Side-chain changes in a minibinder against a CsbD-like protein

The target is a bacterial CsbD-like domain-containing protein.

Target sequence: MSNTSDRNEGAAEELGGKIKKGLGQLLGDEQMEAEGRAKELRGKAQKEEAKAEERAKGTLEEAAGAIKNRVGKLVDDEQMAAEGKAKELKGENRQKANQ

Starting binder sequence: SNAGLSPEELEEAEAREAELPEQIEHVELLTRALNQIIRAYRDNGGEFSPRTARRLRKFQDVAALLRDIVAGNPELMRFAERLTAGAERLAAHM

Predicted starting complex, target first:
Amino acid sequence: MSNTSDRNEGAAEELGGKIKKGLGQLLGDEQMEAEGRAKELRGKAQKEEAKAEERAKGTLEEAAGAIKNRVGKLVDDEQMAAEGKAKELKGENRQKANQ
Amino acid sequence: SNAGLSPEELEEAEAREAELPEQIEHVELLTRALNQIIRAYRDNGGEFSPRTARRLRKFQDVAALLRDIVAGNPELMRFAERLTAGAERLAAHM
Repeated sequence: MSNTSDRNEGAAEELGGKIKKGLGQLLGDEQMEAEGRAKELRGKAQKEEAKAEERAKGTLEEAAGAIKNRVGKLVDDEQMAAEGKAKELKGENRQKANQ
Repeated sequence: SNAGLSPEELEEAEAREAELPEQIEHVELLTRALNQIIRAYRDNGGEFSPRTARRLRKFQDVAALLRDIVAGNPELMRFAERLTAGAERLAAHM
């Protein structure tokens, strides 16, 4: 499940919440207005949660690459160390892109 | 034969289908709101009270949001456009 899809779902829920809130205001329905407000806030929270997941994912990839690089040095395997270094750099780039 | 949808295209189509019941409900409720505004206008001798004018302006704001959310569904867009046009015709009397 992609983080972009999760952010799109949050944006759609936020927009639907705004519509429901406005309908409640138009119809004088305080419950509908409150439900629309809650939906709007949930959509906003879902967008922020998806951003946090993207940052955490980059951190895990960086850590995995660092561990593989260290293991490669111990077993004197240049190919293994190079693969670990490449993963480490990829994880750092993802973290910076997500900030 | 028709080419299949990509995984991303399938996911987007499923998301649009999941939103249809709510979008239909939004169209129905907004139709009810416009009818109430029209009735209030007619009941006030064909003039806008300040409350009815505010309701019509709020209606137009919500209808614009509805058009944004139903843009991928031509049938729902036609309803949203009719609601918008009805509100614009009424607003011409403000």

Every structure and every effect on binding described here is a computed prediction, not a measurement.

1. The first candidate makes two changes in the binder's helix 2, K58Q and L66P. Lys58 hydrogen-bonds to target Gln25 and rests against target Leu26, while Leu66 only grazes target Ile19. Carrying both, the binder forms a weaker predicted interaction than the starting design, which remains the running best. The candidate cannot be placed reliably on the target. Proline tends to disrupt helices, so L66P is a plausible cause, though Gln58 may also contribute.

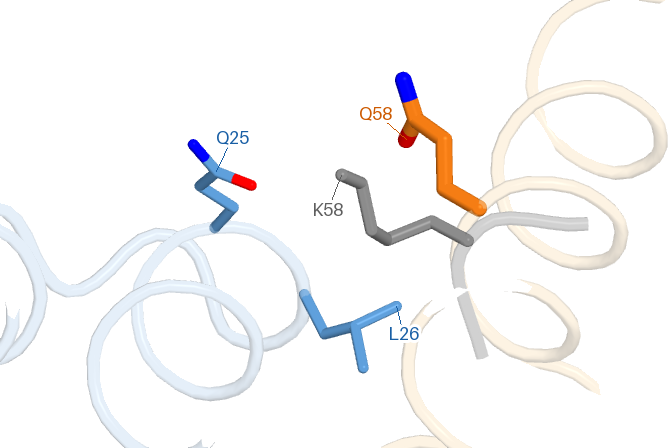
K58Q overlaid on the earlier pose beside target Gln25 and Leu26, with the old side chain gray, the new one orange and target residues blue. The close-ups each come from a single predicted structure, whose polar contacts are dashed; the text goes by what most predictions agree on, which may be fewer bonds.

2. Next come L29Y and F59I. Binder Leu29, in helix 1, lies against target Leu23, Leu27 and Met32, and binder Phe59, in helix 2, meets target Leu26. In the prediction, the pair seems to hurt binding. No dependable arrangement emerges. Tyrosine may be too bulky and polar for that hydrophobic patch, or isoleucine may cover Leu26 less well.

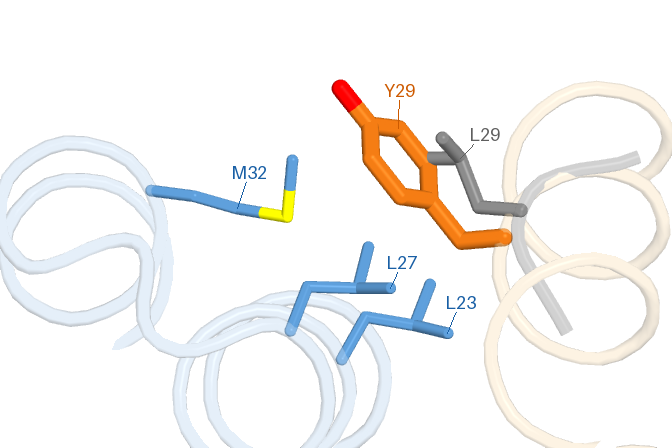
L29Y superimposed on the earlier pose, with target Leu23, Leu27 and Met32.

3. L30I alters a helix 1 residue that touches target Leu23. The binder bearing it is predicted to engage the target less tightly than the running best does. Its new contacts are uncertain. Isoleucine matches leucine in size but branches nearer the backbone, which suggests that shape matters here as well as hydrophobicity.

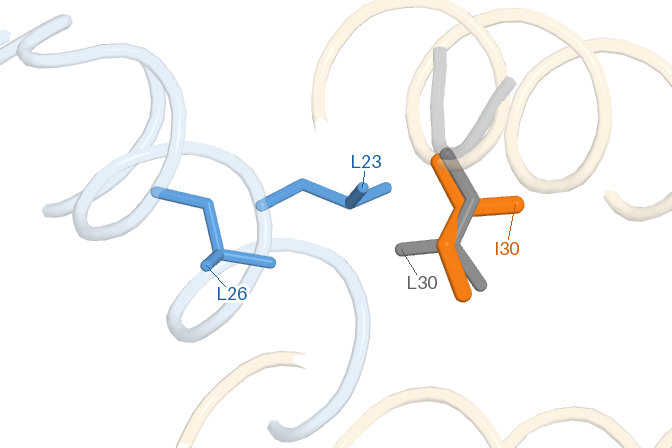
L30I laid over the earlier pose, with target Leu23 and Leu26.

4. L10E and E19L replace two helix 1 residues that have no consistent contact with the target. Together they are expected to leave binding about as it is, and the starting design stays. The candidate's placement is unresolved, but a neutral result is reasonable for positions outside the main interface.

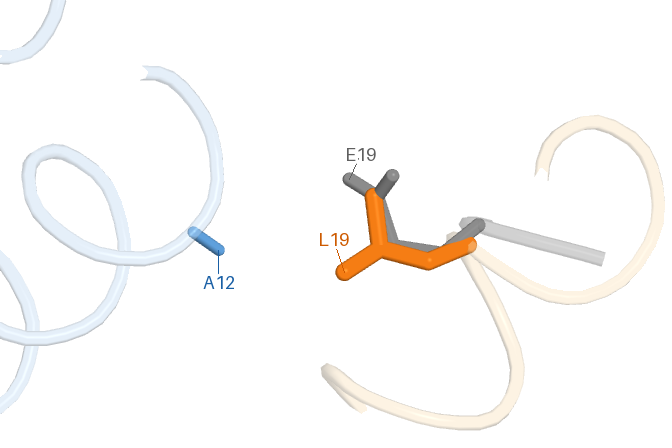
E19L shown with target Ala12.

5. I69S puts a small polar residue in helix 2, where Ile69 contacts target Leu15 and Ile19. Given this change, predicted binding rises sharply, and the candidate becomes the running best. Ser69 still touches Leu15 but no longer reaches Ile19. A lost contact does not by itself explain the gain. One possibility is that the bulkier, branched isoleucine keeps the helices from settling against the target.

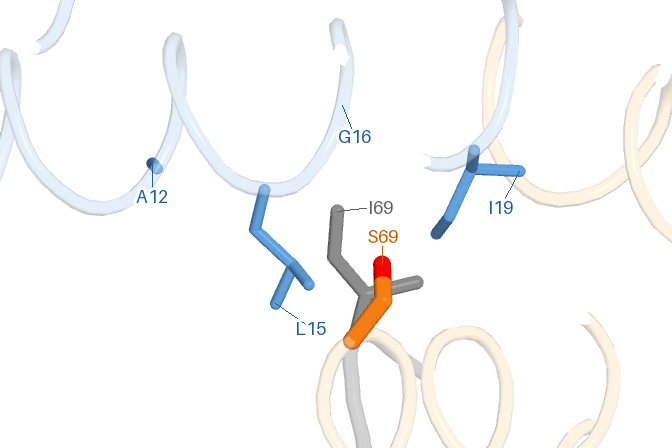
I69S among target Ala12, Leu15, Gly16 and Ile19.

6. With Ser69 now in place, this candidate adds A33V and K58W. Binder Ala33 and Lys58 both touch target Leu26, and the lysine also hydrogen-bonds to target Gln25. Carrying the pair, the binder forms a far weaker modelled interaction than the running best. There is no trustworthy geometry to inspect. Both side chains grow, so crowding around Leu26 could come from either.

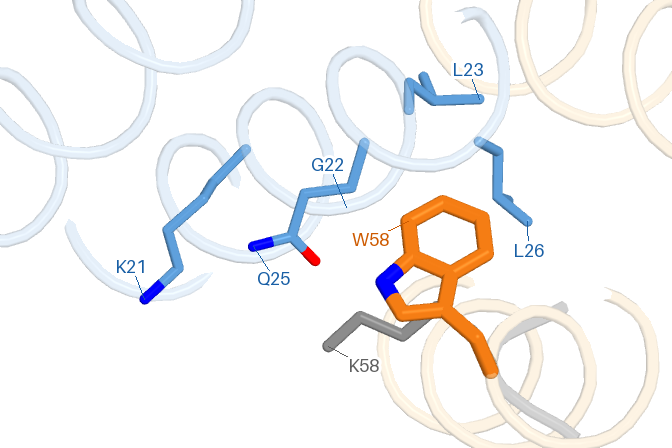
K58W overlaid on the earlier pose, with target Lys21, Gly22, Leu23, Gln25 and Leu26.

7. R32K exchanges one positive side chain for another in helix 1, where Arg32 leans on target Leu27. As computed, the change seems binding-neutral, and it is not carried forward. Lys32 keeps the contact, probably because either residue can lay its hydrocarbon stem against a leucine.

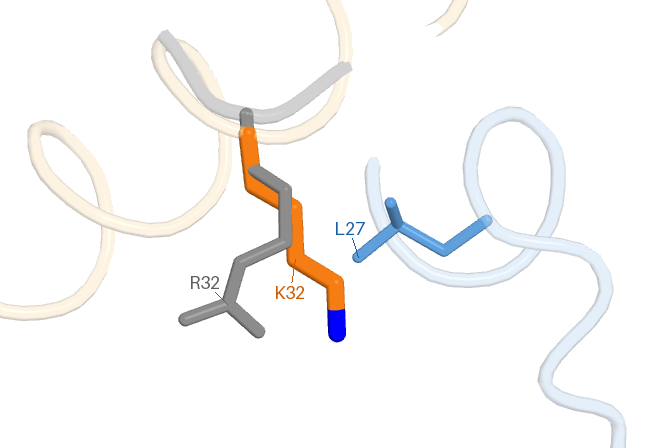
R32K next to target Leu27.

8. A85S lies in helix 3, where Ala85 makes no lasting contact with the target. The binder bearing it is predicted to engage the target about as tightly as the running best does, so alanine stays. Ser85 is likewise clear of the interface, which likely explains why its hydroxyl matters little.

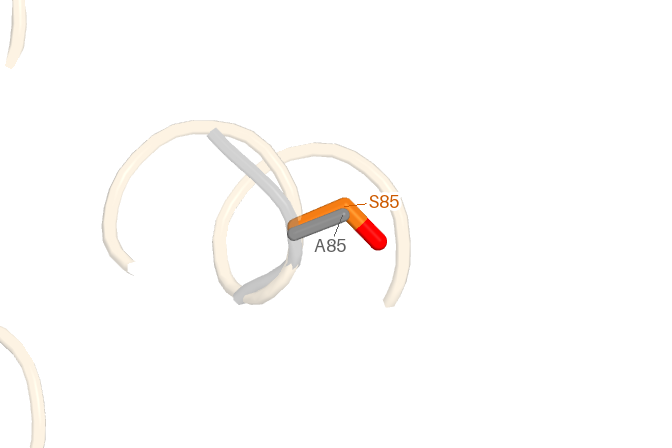
A85S, with no target residue near enough to draw.

9. L30E and L65M change two binder leucines. Leu30 meets target Leu23, while Leu65, in helix 2, spans target Leu15, Lys18 and Ile19. The pair is expected to weaken binding greatly. Both new residues keep those partners, but the binder shifts, bringing its His26 to target Gly16, its Ala33 to target Leu27 and its Val62 to target Leu23. Additional contacts therefore need not mean a better interface. Pressing a charged glutamate against Leu23 is probably costly, although methionine's share cannot be separated out.

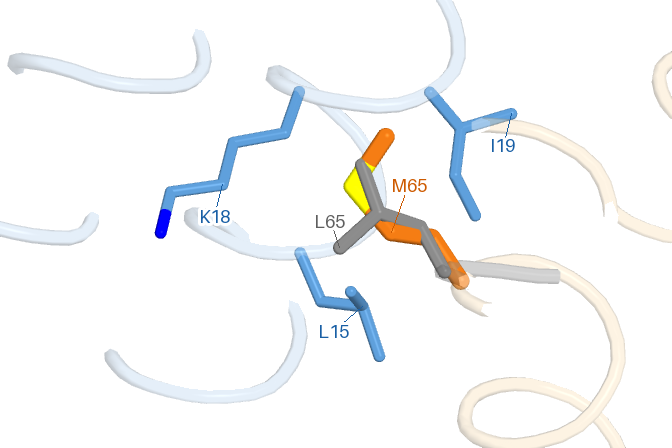
L65M with target Leu15, Lys18 and Ile19.

10. E22Y and A33F both fall in helix 1. Binder Glu22 forms a salt bridge with target Lys39, and binder Ala33 sits against target Leu26. Given these changes, modelled binding drops steeply. The prediction finds no convincing placement. Tyrosine cannot replace the negative charge, and phenylalanine may not fit where a methyl group does, so either could be responsible.

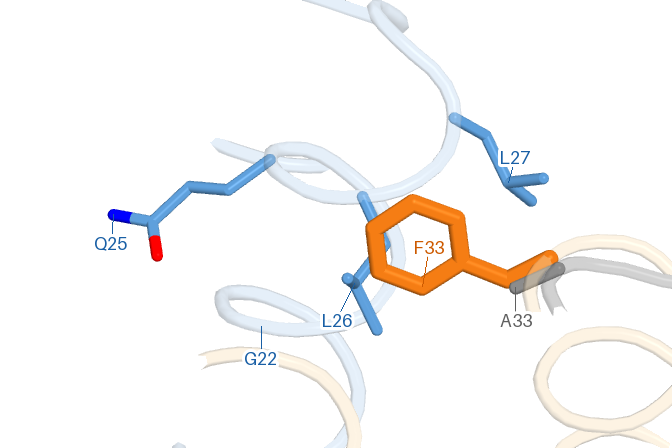
A33F superimposed on the earlier pose, with target Gly22, Gln25, Leu26 and Leu27.

11. L65Y alone replaces the binder leucine lying across target Leu15, Lys18 and Ile19. Carrying it, the binder forms a weaker predicted interaction than the running best. Tyr65 touches the same residues, so the contacts offer no direct explanation. A flat ring with a hydroxyl may fit this largely aliphatic surface less well than leucine.

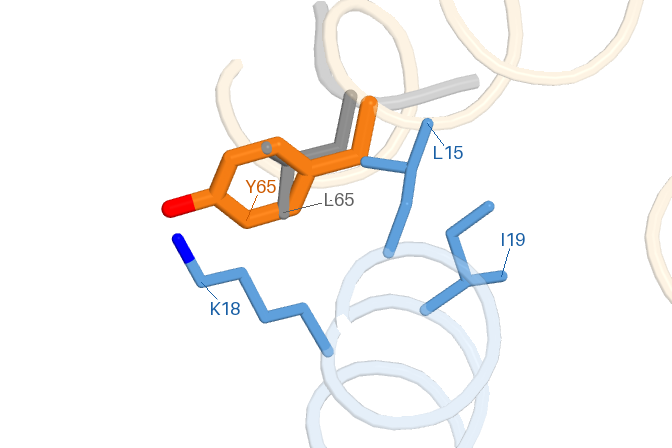
L65Y beside target Leu15, Lys18 and Ile19.

12. L30Y is combined with S69V. In the running best, Leu30 touches target Leu23 and Ser69 touches target Leu15. By the prediction, the combination seems to hurt binding badly. The new contacts cannot be read reliably. Tyrosine may overfill the space by Leu23, and valine restores the isoleucine-like branching removed in candidate 5, so both are suspects.

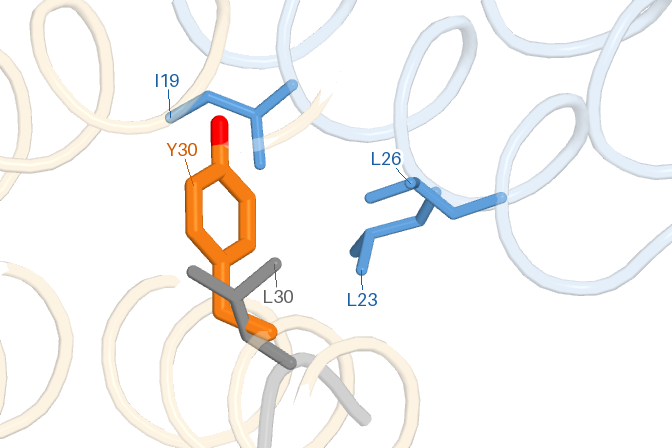
L30Y laid over the earlier pose, with target Ile19, Leu23 and Leu26.

13. This candidate pairs E11Q with L65E. Binder Glu11, in helix 1, just brushes target Ser5, while binder Leu65 covers target Leu15, Lys18 and Ile19. The binder bearing both is predicted to engage the target less tightly than the running best does. Gln11 hydrogen-bonds to Ser5. Glu65 stays against Leu15 and Ile19 but loses Lys18, despite their opposite charges. A carboxylate on hydrophobic side chains may cost more than the hydrogen bond returns.

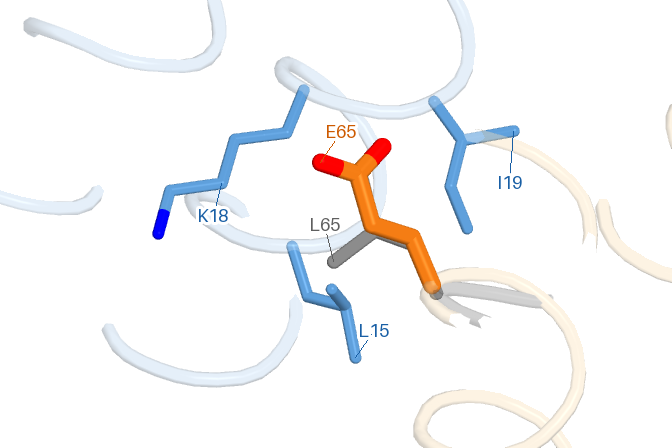
L65E shown with target Leu15, Lys18 and Ile19.

14. L65F again replaces the leucine facing target Leu15, Lys18 and Ile19. It is expected to weaken binding. Phe65 retains those neighbours, but the binder moves and its Arg32 loses contact with target Leu27. Read alongside L65Y, this suggests that the ring's bulk or shape is a problem even without a hydroxyl.

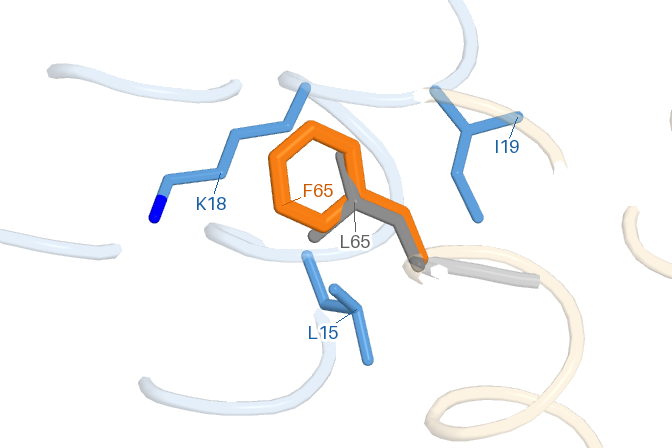
L65F with target Leu15, Lys18 and Ile19, the old binder overlaid on the new pose.

15. E22P and R55G alter two polar contacts. Binder Glu22 pairs with target Lys39, and binder Arg55, in helix 2, hydrogen-bonds to the backbone of target Leu26. Given both changes, computed binding drops a long way. No reliable complex results. Neither new side chain can make the old interaction, and both proline and glycine tend to destabilize helices, so lost contacts and a looser fold are both plausible causes.

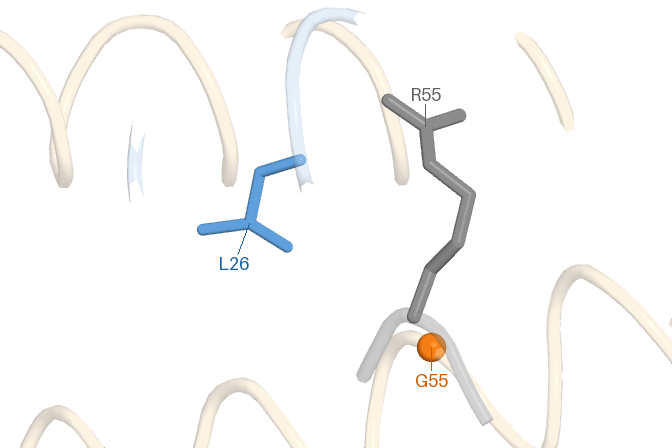
R55G superimposed on the earlier pose, with target Leu26.

16. K58L and D68E both lie in helix 2. Binder Lys58 hydrogen-bonds to target Gln25 and touches target Leu26, whereas binder Asp68 hardly reaches target Leu15. Carrying the pair, the binder forms a stronger predicted interaction and becomes the running best. Leu58 gives up the hydrogen bond but nestles against Gln25 and Leu26, and the longer Glu68 now rests on Leu15. Better nonpolar packing at either site could account for the gain.

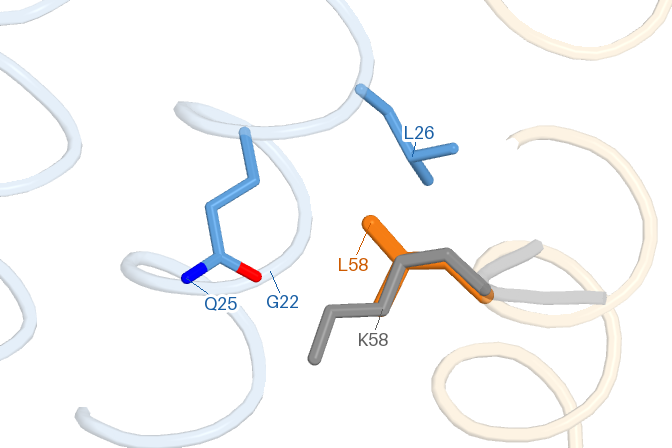
K58L near target Gly22, Gln25 and Leu26.

17. On that background come E19L and F79K. Binder Glu19 now skims target Ala12, and binder Phe79, in helix 3, has no regular target contact. In the prediction, the pair seems to help binding, and both changes are kept. Leu19 still only skims Ala12 and Lys79 stays off the interface, so the contacts do not explain the result. E19L also appears in the neutral candidate 4, with a different partner and background, and neither change can be credited alone.

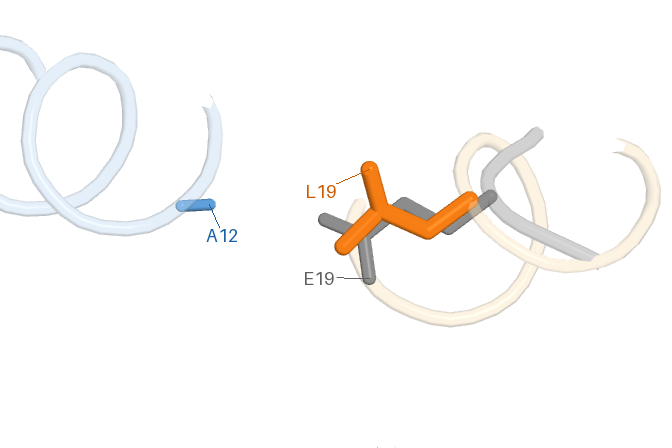
E19L beside target Ala12.

The best design overall is candidate 17, which carries E19L, K58L, D68E, I69S and F79K. Its predicted binding is far stronger than that of the starting design, and its interface is modelled with confidence.

Final binder sequence: SNAGLSPEELEEAEAREALLPEQIEHVELLTRALNQIIRAYRDNGGEFSPRTARRLRLFQDVAALLRESVAGNPELMRKAERLTAGAERLAAHM

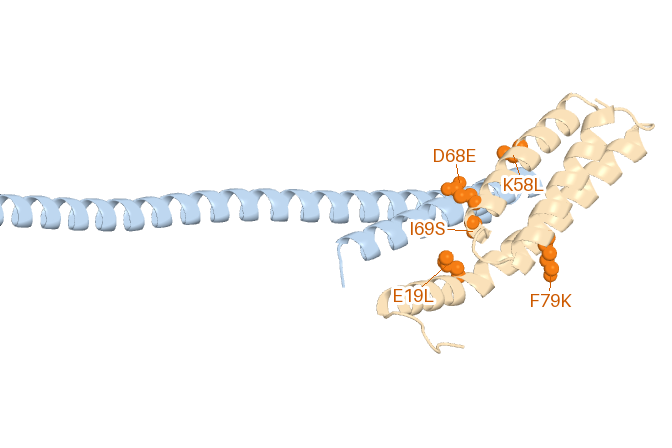
The whole final complex, with the target pale blue, the binder pale orange and the side chains that differ from the start as orange spheres.

The predictions favor a binder that lays two helices over the target's hydrophobic surface of Leu15, Ile19, Leu23, Leu26, Leu27 and Met32. Binder His26, Leu29, Leu30 and Ala33 cover it from helix 1, and Leu58, Phe59, Val62 and Leu65 from helix 2. Single changes support leucine over isoleucine at binder position 30, leucine over aromatic rings at 65 and, most strongly, small serine over isoleucine at 69. Arginine and lysine serve about equally at 32. Leu58 with Glu68, and Leu19 with Lys79, are supported only as pairs.

Around this core, the favored design has a salt bridge from its Glu22 to target Lys39, with hydrogen bonds from its Arg55 to the backbone of target Leu26 and from its Glu11 to target Ser5. With the caution that paired changes require, the predictions argue against negative charge at binder positions 30 and 65, larger side chains at 33, and proline or glycine within the contacting helices. They favor side chains that fit the available space over ones that simply add bulk.